Researcher: The target is a glutathione S-transferase from Cellvibrionaceae, and the binder is a 71-residue minibinder.

Target: MAELTLVIGNKNYSSWSLRAWLYLKLNDIAFDEIRLPLDTHQFQQEIYSYSPSGRVPALLHGKVRVWDSMAIIEYVYRNFPDSANWPKDPVVQGLAMSAVMEMHAGFPELRKHYPMNCRKVPFKAPLRGRAEQDLARLEALWHSLLDASGGPWLGGQIGIVDAYFAPVAMRIHTYQLPVSDRCMAYVEQVLSLPAMQAWIADAEQEVETVTADEWQD

Starting design: RRRPTWEDLERFARRNGLDDLSFISREEFDEASEDNPEEVELALARLRRRVYDWDYSPAGEADLFRRELEE

Folding the sequences together gives this model.
Amino acid sequence: MAELTLVIGNKNYSSWSLRAWLYLKLNDIAFDEIRLPLDTHQFQQEIYSYSPSGRVPALLHGKVRVWDSMAIIEYVYRNFPDSANWPKDPVVQGLAMSAVMEMHAGFPELRKHYPMNCRKVPFKAPLRGRAEQDLARLEALWHSLLDASGGPWLGGQIGIVDAYFAPVAMRIHTYQLPVSDRCMAYVEQVLSLPAMQAWIADAEQEVETVTADEWQD
Amino acid sequence: RRRPTWEDLERFARRNGLDDLSFISREEFDEASEDNPEEVELALARLRRRVYDWDYSPAGEADLFRRELEE
Repeated sequence: MAELTLVIGNKNYSSWSLRAWLYLKLNDIAFDEIRLPLDTHQFQQEIYSYSPSGRVPALLHGKVRVWDSMAIIEYVYRNFPDSANWPKDPVVQGLAMSAVMEMHAGFPELRKHYPMNCRKVPFKAPLRGRAEQDLARLEALWHSLLDASGGPWLGGQIGIVDAYFAPVAMRIHTYQLPVSDRCMAYVEQVLSLPAMQAWIADAEQEVETVTADEWQD
Repeated sequence: RRRPTWEDLERFARRNGLDDLSFISREEFDEASEDNPEEVELALARLRRRVYDWDYSPAGEADLFRRELEE
């Protein structure tokens, strides 16, 4: 029985669940999973027994309940020694923290028009809405991070910032969104992680459909 | 608060740059509005998820979201 339990949505669709899940996997932290399929009566009836916000992911640690992907990551970093962290160089660290919070709160056109869908066969999607603006901002963030850190991961060594942007890597891959060769190389690096491959394999076994997250012609 | 109508959902979708509501069944929504209020909550959750990309249950936020639909 693991000390931690992570409550997640569908692996095929839940980008917020992936952020926390991937962080735990990257640090080899043992945890049990409770999976609540989004867009179901089960989710609505059960989620508040785990999370006061009514959202996934949620972390259960004894009597402690933590909700929100960033709060979960911060809680784990503070309470589990040797967890991967923010970059130590203050210049890179400040940029990484800012980029994560920008990803947390922003990129509405990218999120709205290109929902995460791990099992969808990749295809070249048309650009919709103002997604070009979000992609340009994303590229600027990734280039700045890679320049400041020296790579190969956004903060230099793999860590919090890479877990936070992993769902974007999946969106870029699935919809073949136009980004620089440098950004595409980073996408491929993220998707090659054993933990990402495990998440995708699990997602491919899921049968539920969340219509709000399916591509609409 | 009054129950949302399909017109409320369409107006909200347009304000948020969505051309249609094809990810929600109108027939299920209309049936639910009369007979099964929990299906209304699922439809609202689908709309919130599409617009905001948040993995959430509507139960704790239903009144606030209904106010947004009315505007």

How does the design sit?

Modeller: All structures and outcomes here are computed, with no laboratory measurement behind them. The binder's third helix lies against target Asp39 to His41, with Arg46 and Arg49 forming salt bridges to target Asp39 and Asp213. In the next loop, binder Asp53 pairs with target Arg111 and Arg171, while Asp55 and Ser57 bond to the target's backbone. Binder Phe23 rests on target Thr211 and Ala212.

Researcher: What about alanine in place of Tyr56 and leucine in place of Gly60?

Modeller: Tyr56 packs against target Arg55, and Gly60's backbone hydrogen-bonds to target Tyr48. The variant is predicted to bind far better and becomes the best design so far. Ala56 still touches Arg55, Leu60 only grazes the target, and binder Ala59 gains a backbone bond to target Gln44. Shedding the ring may let this segment settle, though neither mutation is isolated.

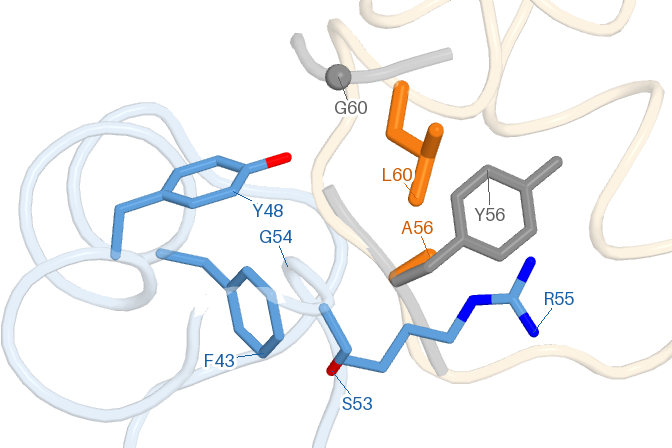
Ala56 and Leu60 near target Tyr48 and Arg55, with old side chains gray, new ones orange and target residues blue. In every panel, a dashed line is a polar contact in that particular model; the text counts only contacts that most of the models share.

Researcher: From there, lysine in place of Arg50 and aspartate in place of Ala56?

Modeller: Arg50 hydrogen-bonds to the target backbone at Lys112, Ala212 and Glu214, while Ala56 touches target Arg55. The pair is predicted to be strongly deleterious, and no reliable pose emerges. Lysine offers fewer hydrogen bonds, and aspartate is costly to shield from water, so either could contribute.

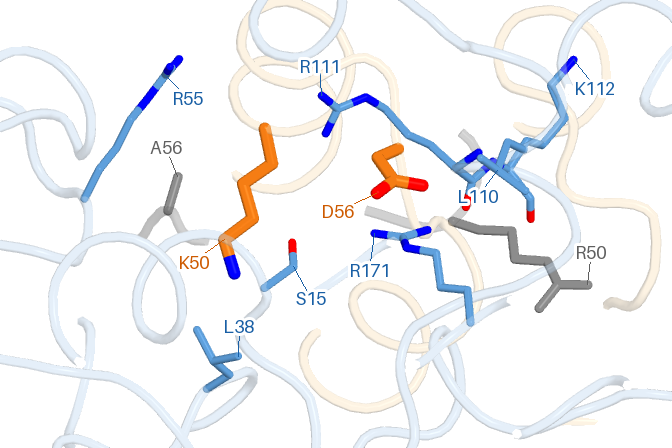
Lys50 and Asp56, laid onto the earlier pose, near target Arg55 and Lys112.

Researcher: Glutamine in place of Arg46, with leucine in place of Val51?

Modeller: Arg46 pairs with target Asp39, and Val51 brushes target Pro108 and Lys112. By the model, this variant is much less likely to bind. Its placement is uncertain, but neutral glutamine cannot keep the salt bridge, a plausible cause.

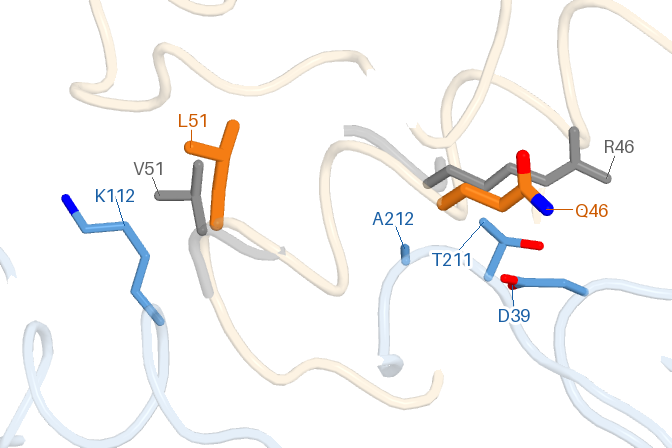
Gln46 and Leu51 with target Asp39 and Lys112.

Researcher: Leucine in place of Glu38 and methionine in place of Ala56?

Modeller: These positions pack against target His41 and Arg55, respectively. The mutations are predicted to impair binding greatly. Both contacts persist, but binder Arg50 loses its bond to target Glu214, and binder Trp54 and Asp55 lose some packing. Methionine's bulk may disturb the loop.

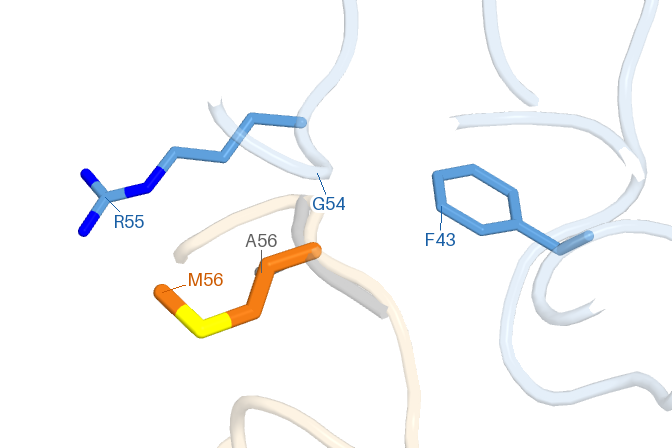
Met56 beside target Phe43, Gly54 and Arg55.

Researcher: How about isoleucine in place of Leu18, glutamine in place of Pro58 and arginine in place of Ala59?

Modeller: Leu18 leans on target Lys112, while Pro58 and Ala59 meet target Gln44. The variant is predicted to bind much worse, with no dependable pose. Proline's rigidity may help start the fourth helix, but the three effects cannot be separated.

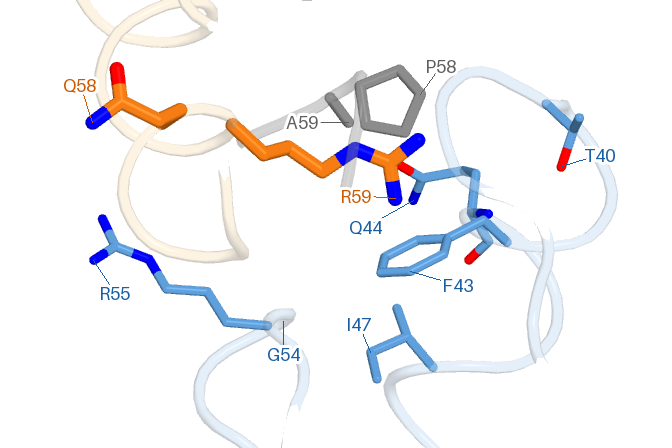
Gln58 and Arg59, laid onto the earlier pose, near target Phe43 and Gln44.

Researcher: Leucine in place of Glu39 and glutamine in place of Ala59?

Modeller: Glu39 hydrogen-bonds to target His41, as Ala59's backbone does to target Gln44. Together they are predicted to be highly deleterious, leaving the pose unresolved. Leucine's side chain cannot hydrogen-bond, and position 59 may have little room.

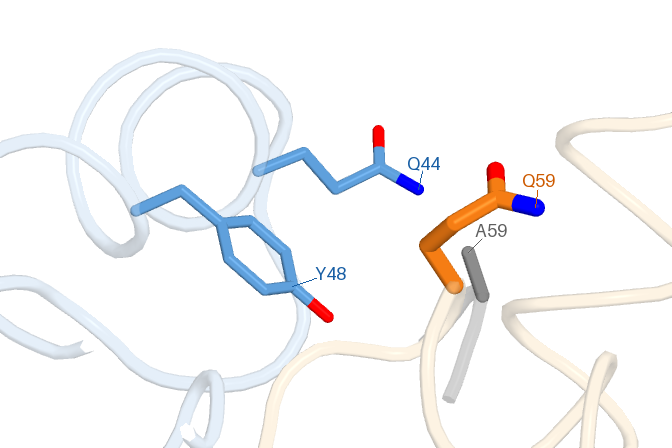
Gln59 near target Gln44 and Tyr48.

Researcher: Tyrosine in place of Phe23, plus aspartate in place of Glu39?

Modeller: Phe23 packs on target Thr211, Ala212 and Gln216, and Glu39 reaches target His41. Binding is predicted to be far worse, and the model cannot place the binder with confidence. The added hydroxyl may fit poorly, or the shorter acid may fall short of the histidine.

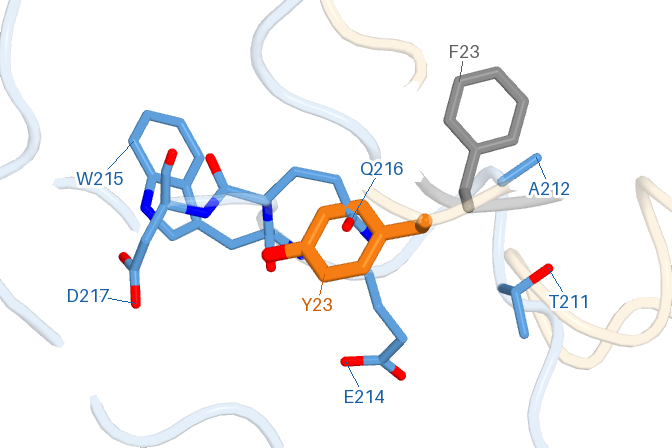
Tyr23, laid onto the earlier pose, near target Thr211, Ala212 and Gln216.

Researcher: Glutamine in place of Asp55 and aspartate in place of Ala59?

Modeller: Asp55 hydrogen-bonds to target Ser14 and Val56 and nestles against target Trp16 and Leu38; Ala59 bonds to target Gln44. This variant is much less likely to bind, by the model. The binder shifts, and neither new residue holds a lasting contact. The compact aspartate may anchor the loop.

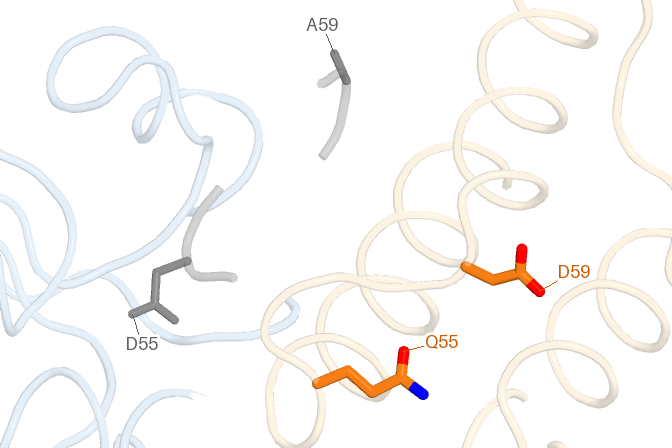
Gln55 and Asp59, with the old binder laid onto the new pose and no target residue close enough to draw.

Researcher: Serine in place of Glu38 and phenylalanine in place of Arg50?

Modeller: Glu38 rests on target His41, and Arg50 bonds to the backbone around target Lys112 and Ala212. These are predicted to impair binding severely, and no convincing pose results. A phenyl ring cannot donate hydrogen bonds to backbone carbonyls, which may explain it.

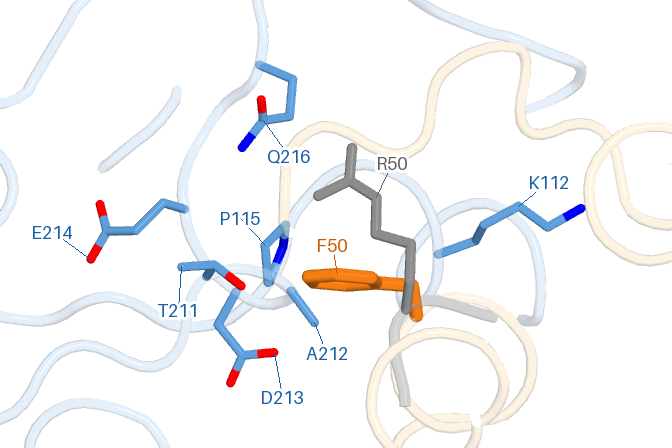
Phe50, laid onto the earlier pose, near target Lys112, Ala212 and Glu214.

Researcher: Arginine in place of Ser22, with lysine in place of Arg50?

Modeller: Ser22 hydrogen-bonds to target Gln216, and Arg50 makes those same backbone bonds. The combination is predicted to be neutral and is not carried forward. Lys50 keeps the bond to target Lys112, while Arg22 reaches target Asp217's backbone but nears the like charge of target Arg128. Lysine seems tolerable, casting suspicion on Asp56 in the earlier pairing, unless Arg22 compensates here.

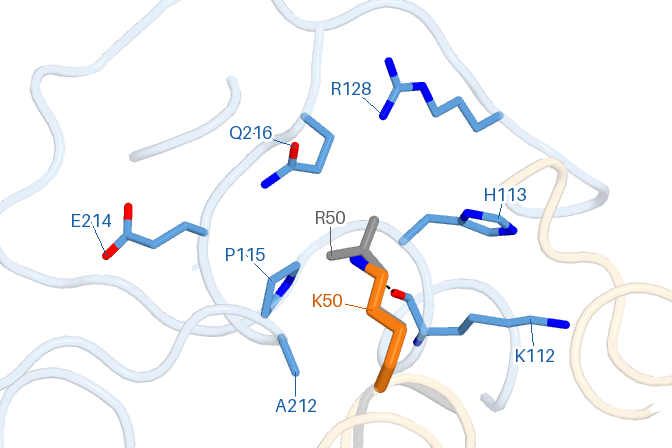
Lys50 with target Lys112, Arg128 and Ala212.

Researcher: Tyrosine in place of Arg46 and phenylalanine in place of Arg49?

Modeller: Those arginines pair with target Asp39 and Asp213. The variant is predicted to bind far worse and has no trustworthy pose. Uncharged rings sacrifice both salt bridges, the likely reason.

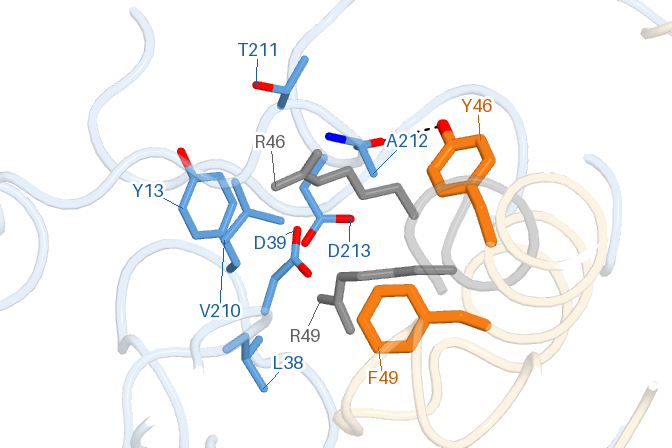
Tyr46 and Phe49 near target Asp39 and Asp213.

Researcher: Aspartate in place of Glu41, leucine in place of Val51 and aspartate in place of Trp54?

Modeller: Glu41 has no lasting target contact, Val51 skims target Lys112, and Trp54 lies against target Arg55. The set is predicted to be beneficial and becomes the best design so far. Asp54 forms a salt bridge with Arg55, Leu51 packs against Lys112, and Asp41 stays clear. Better charge pairing and packing may both help. Leucine's presence here also points to Gln46 as the trouble in their earlier pairing.

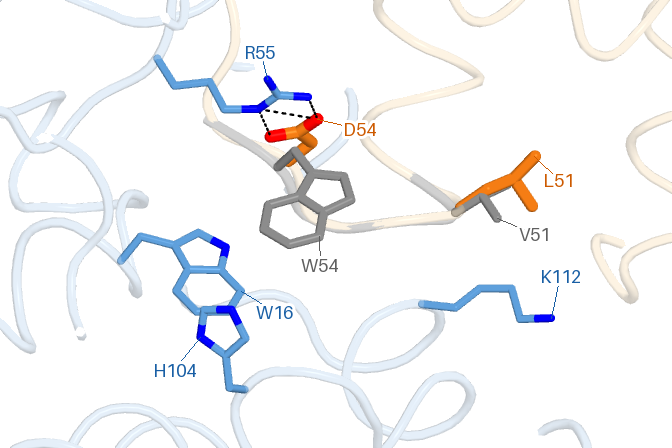
Asp54 and Leu51 with target Arg55 and Lys112.

Researcher: On that design, tyrosine in place of both Asn16 and Leu18, and isoleucine in place of Arg50?

Modeller: All three touch target Lys112, and Arg50 now also bonds to target Gln216. The mutations are predicted to be strongly deleterious. The tyrosines keep contact with Lys112, but Ile50 makes no hydrogen bonds, and binder Phe23 loses target Thr211 and Ala212. As with phenylalanine, position 50 may miss a donor.

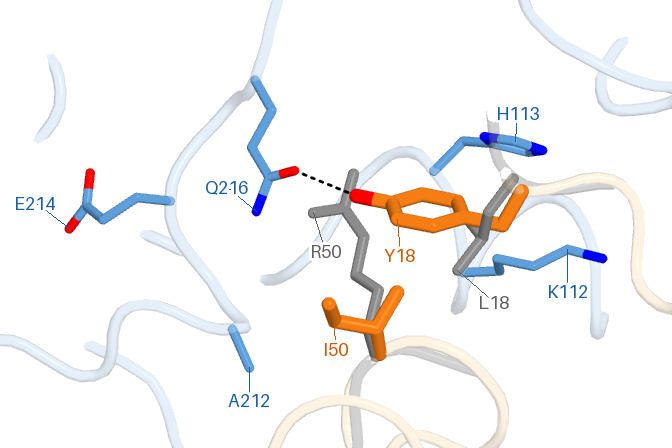
Ile50 and Tyr18 near target Lys112, His113 and Ala212.

Researcher: Lysine in place of Arg46 and serine in place of Asp55?

Modeller: Arg46 pairs with target Asp39, and Asp55 sits against target Ser14 and Val56. By the model, the variant is far less likely to bind. The pose moves, Lys46 touches Asp39 without a salt bridge, and Ser55 disengages. Both positions may need exact geometry.

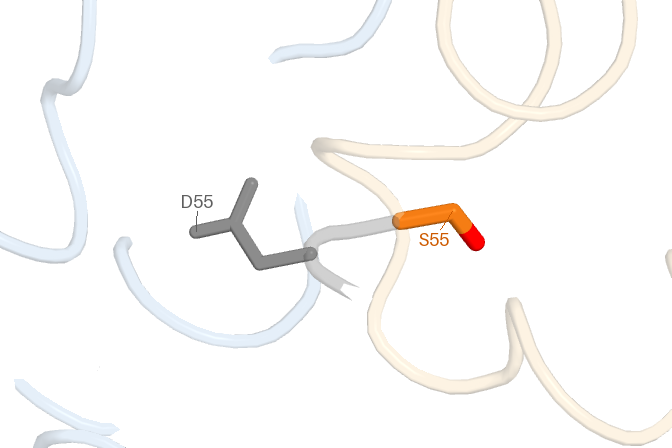
Ser55, with the old binder laid onto the new pose and no target residue close enough to draw.

Researcher: Aspartate in place of Ser25 and isoleucine in place of Leu44?

Modeller: Neither original residue consistently touches the target. The pair is predicted to improve binding and is kept. The replacements also stay clear, while binder Glu39 regains target His41, binder Leu42 packs on target Asp39 and Thr40, and binder Leu18 leaves target Lys112. The effect is presumably indirect, and the contacts do not establish its cause.

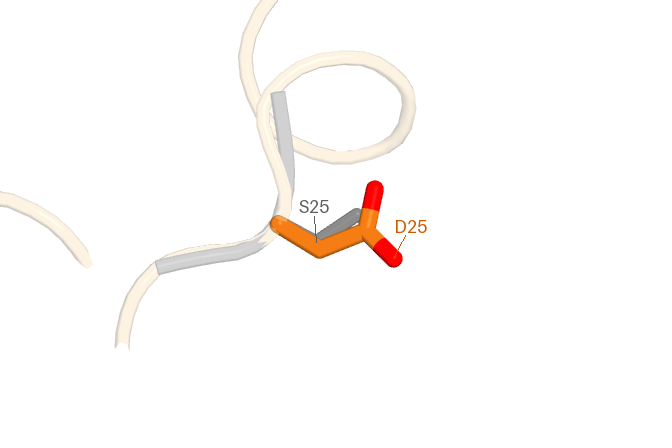
Asp25, with no target residue close enough to draw.

Researcher: Which design is best overall?

Modeller: That last variant, which has a confidently modelled interface and is predicted to bind far better than the start. It carries Asp25, Asp41, Ile44, Leu51, Asp54, Ala56 and Leu60.

Final design: RRRPTWEDLERFARRNGLDDLSFIDREEFDEASEDNPEEVDLAIARLRRRLYDDDASPALEADLFRRELEE

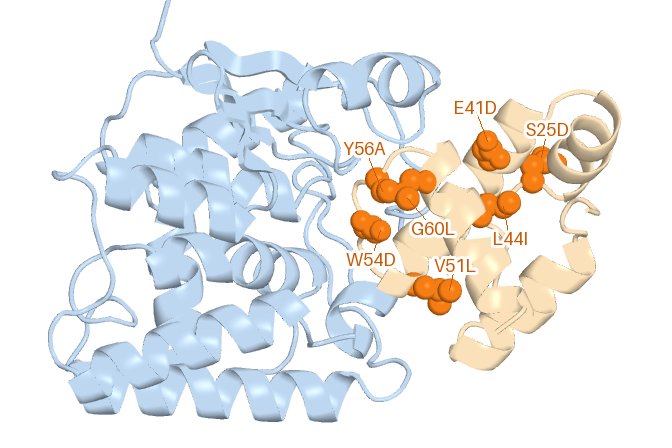
The final complex, with the target pale blue, the binder pale orange and side chains that differ from the start as orange spheres.

Researcher: What does this target want from a binder?

Modeller: The predictions favor matched charges: arginines at binder positions 46 and 49 for target Asp39 and Asp213, and aspartates at 53 and 54 for target Arg111, Arg171 and Arg55. They favor Asp55 against target Ser14, a hydrogen-bond donor such as arginine at 50, and Glu39 facing target His41. Phe23, Leu42 and Leu51 supply packing, with alanine at 56 and 59 and proline at 58. Because the mutations come in groups, each preference is an inference, but the predictions argue against hydrophobic replacements for the interface arginines, replacing Asp55, and larger side chains at 56 or 59.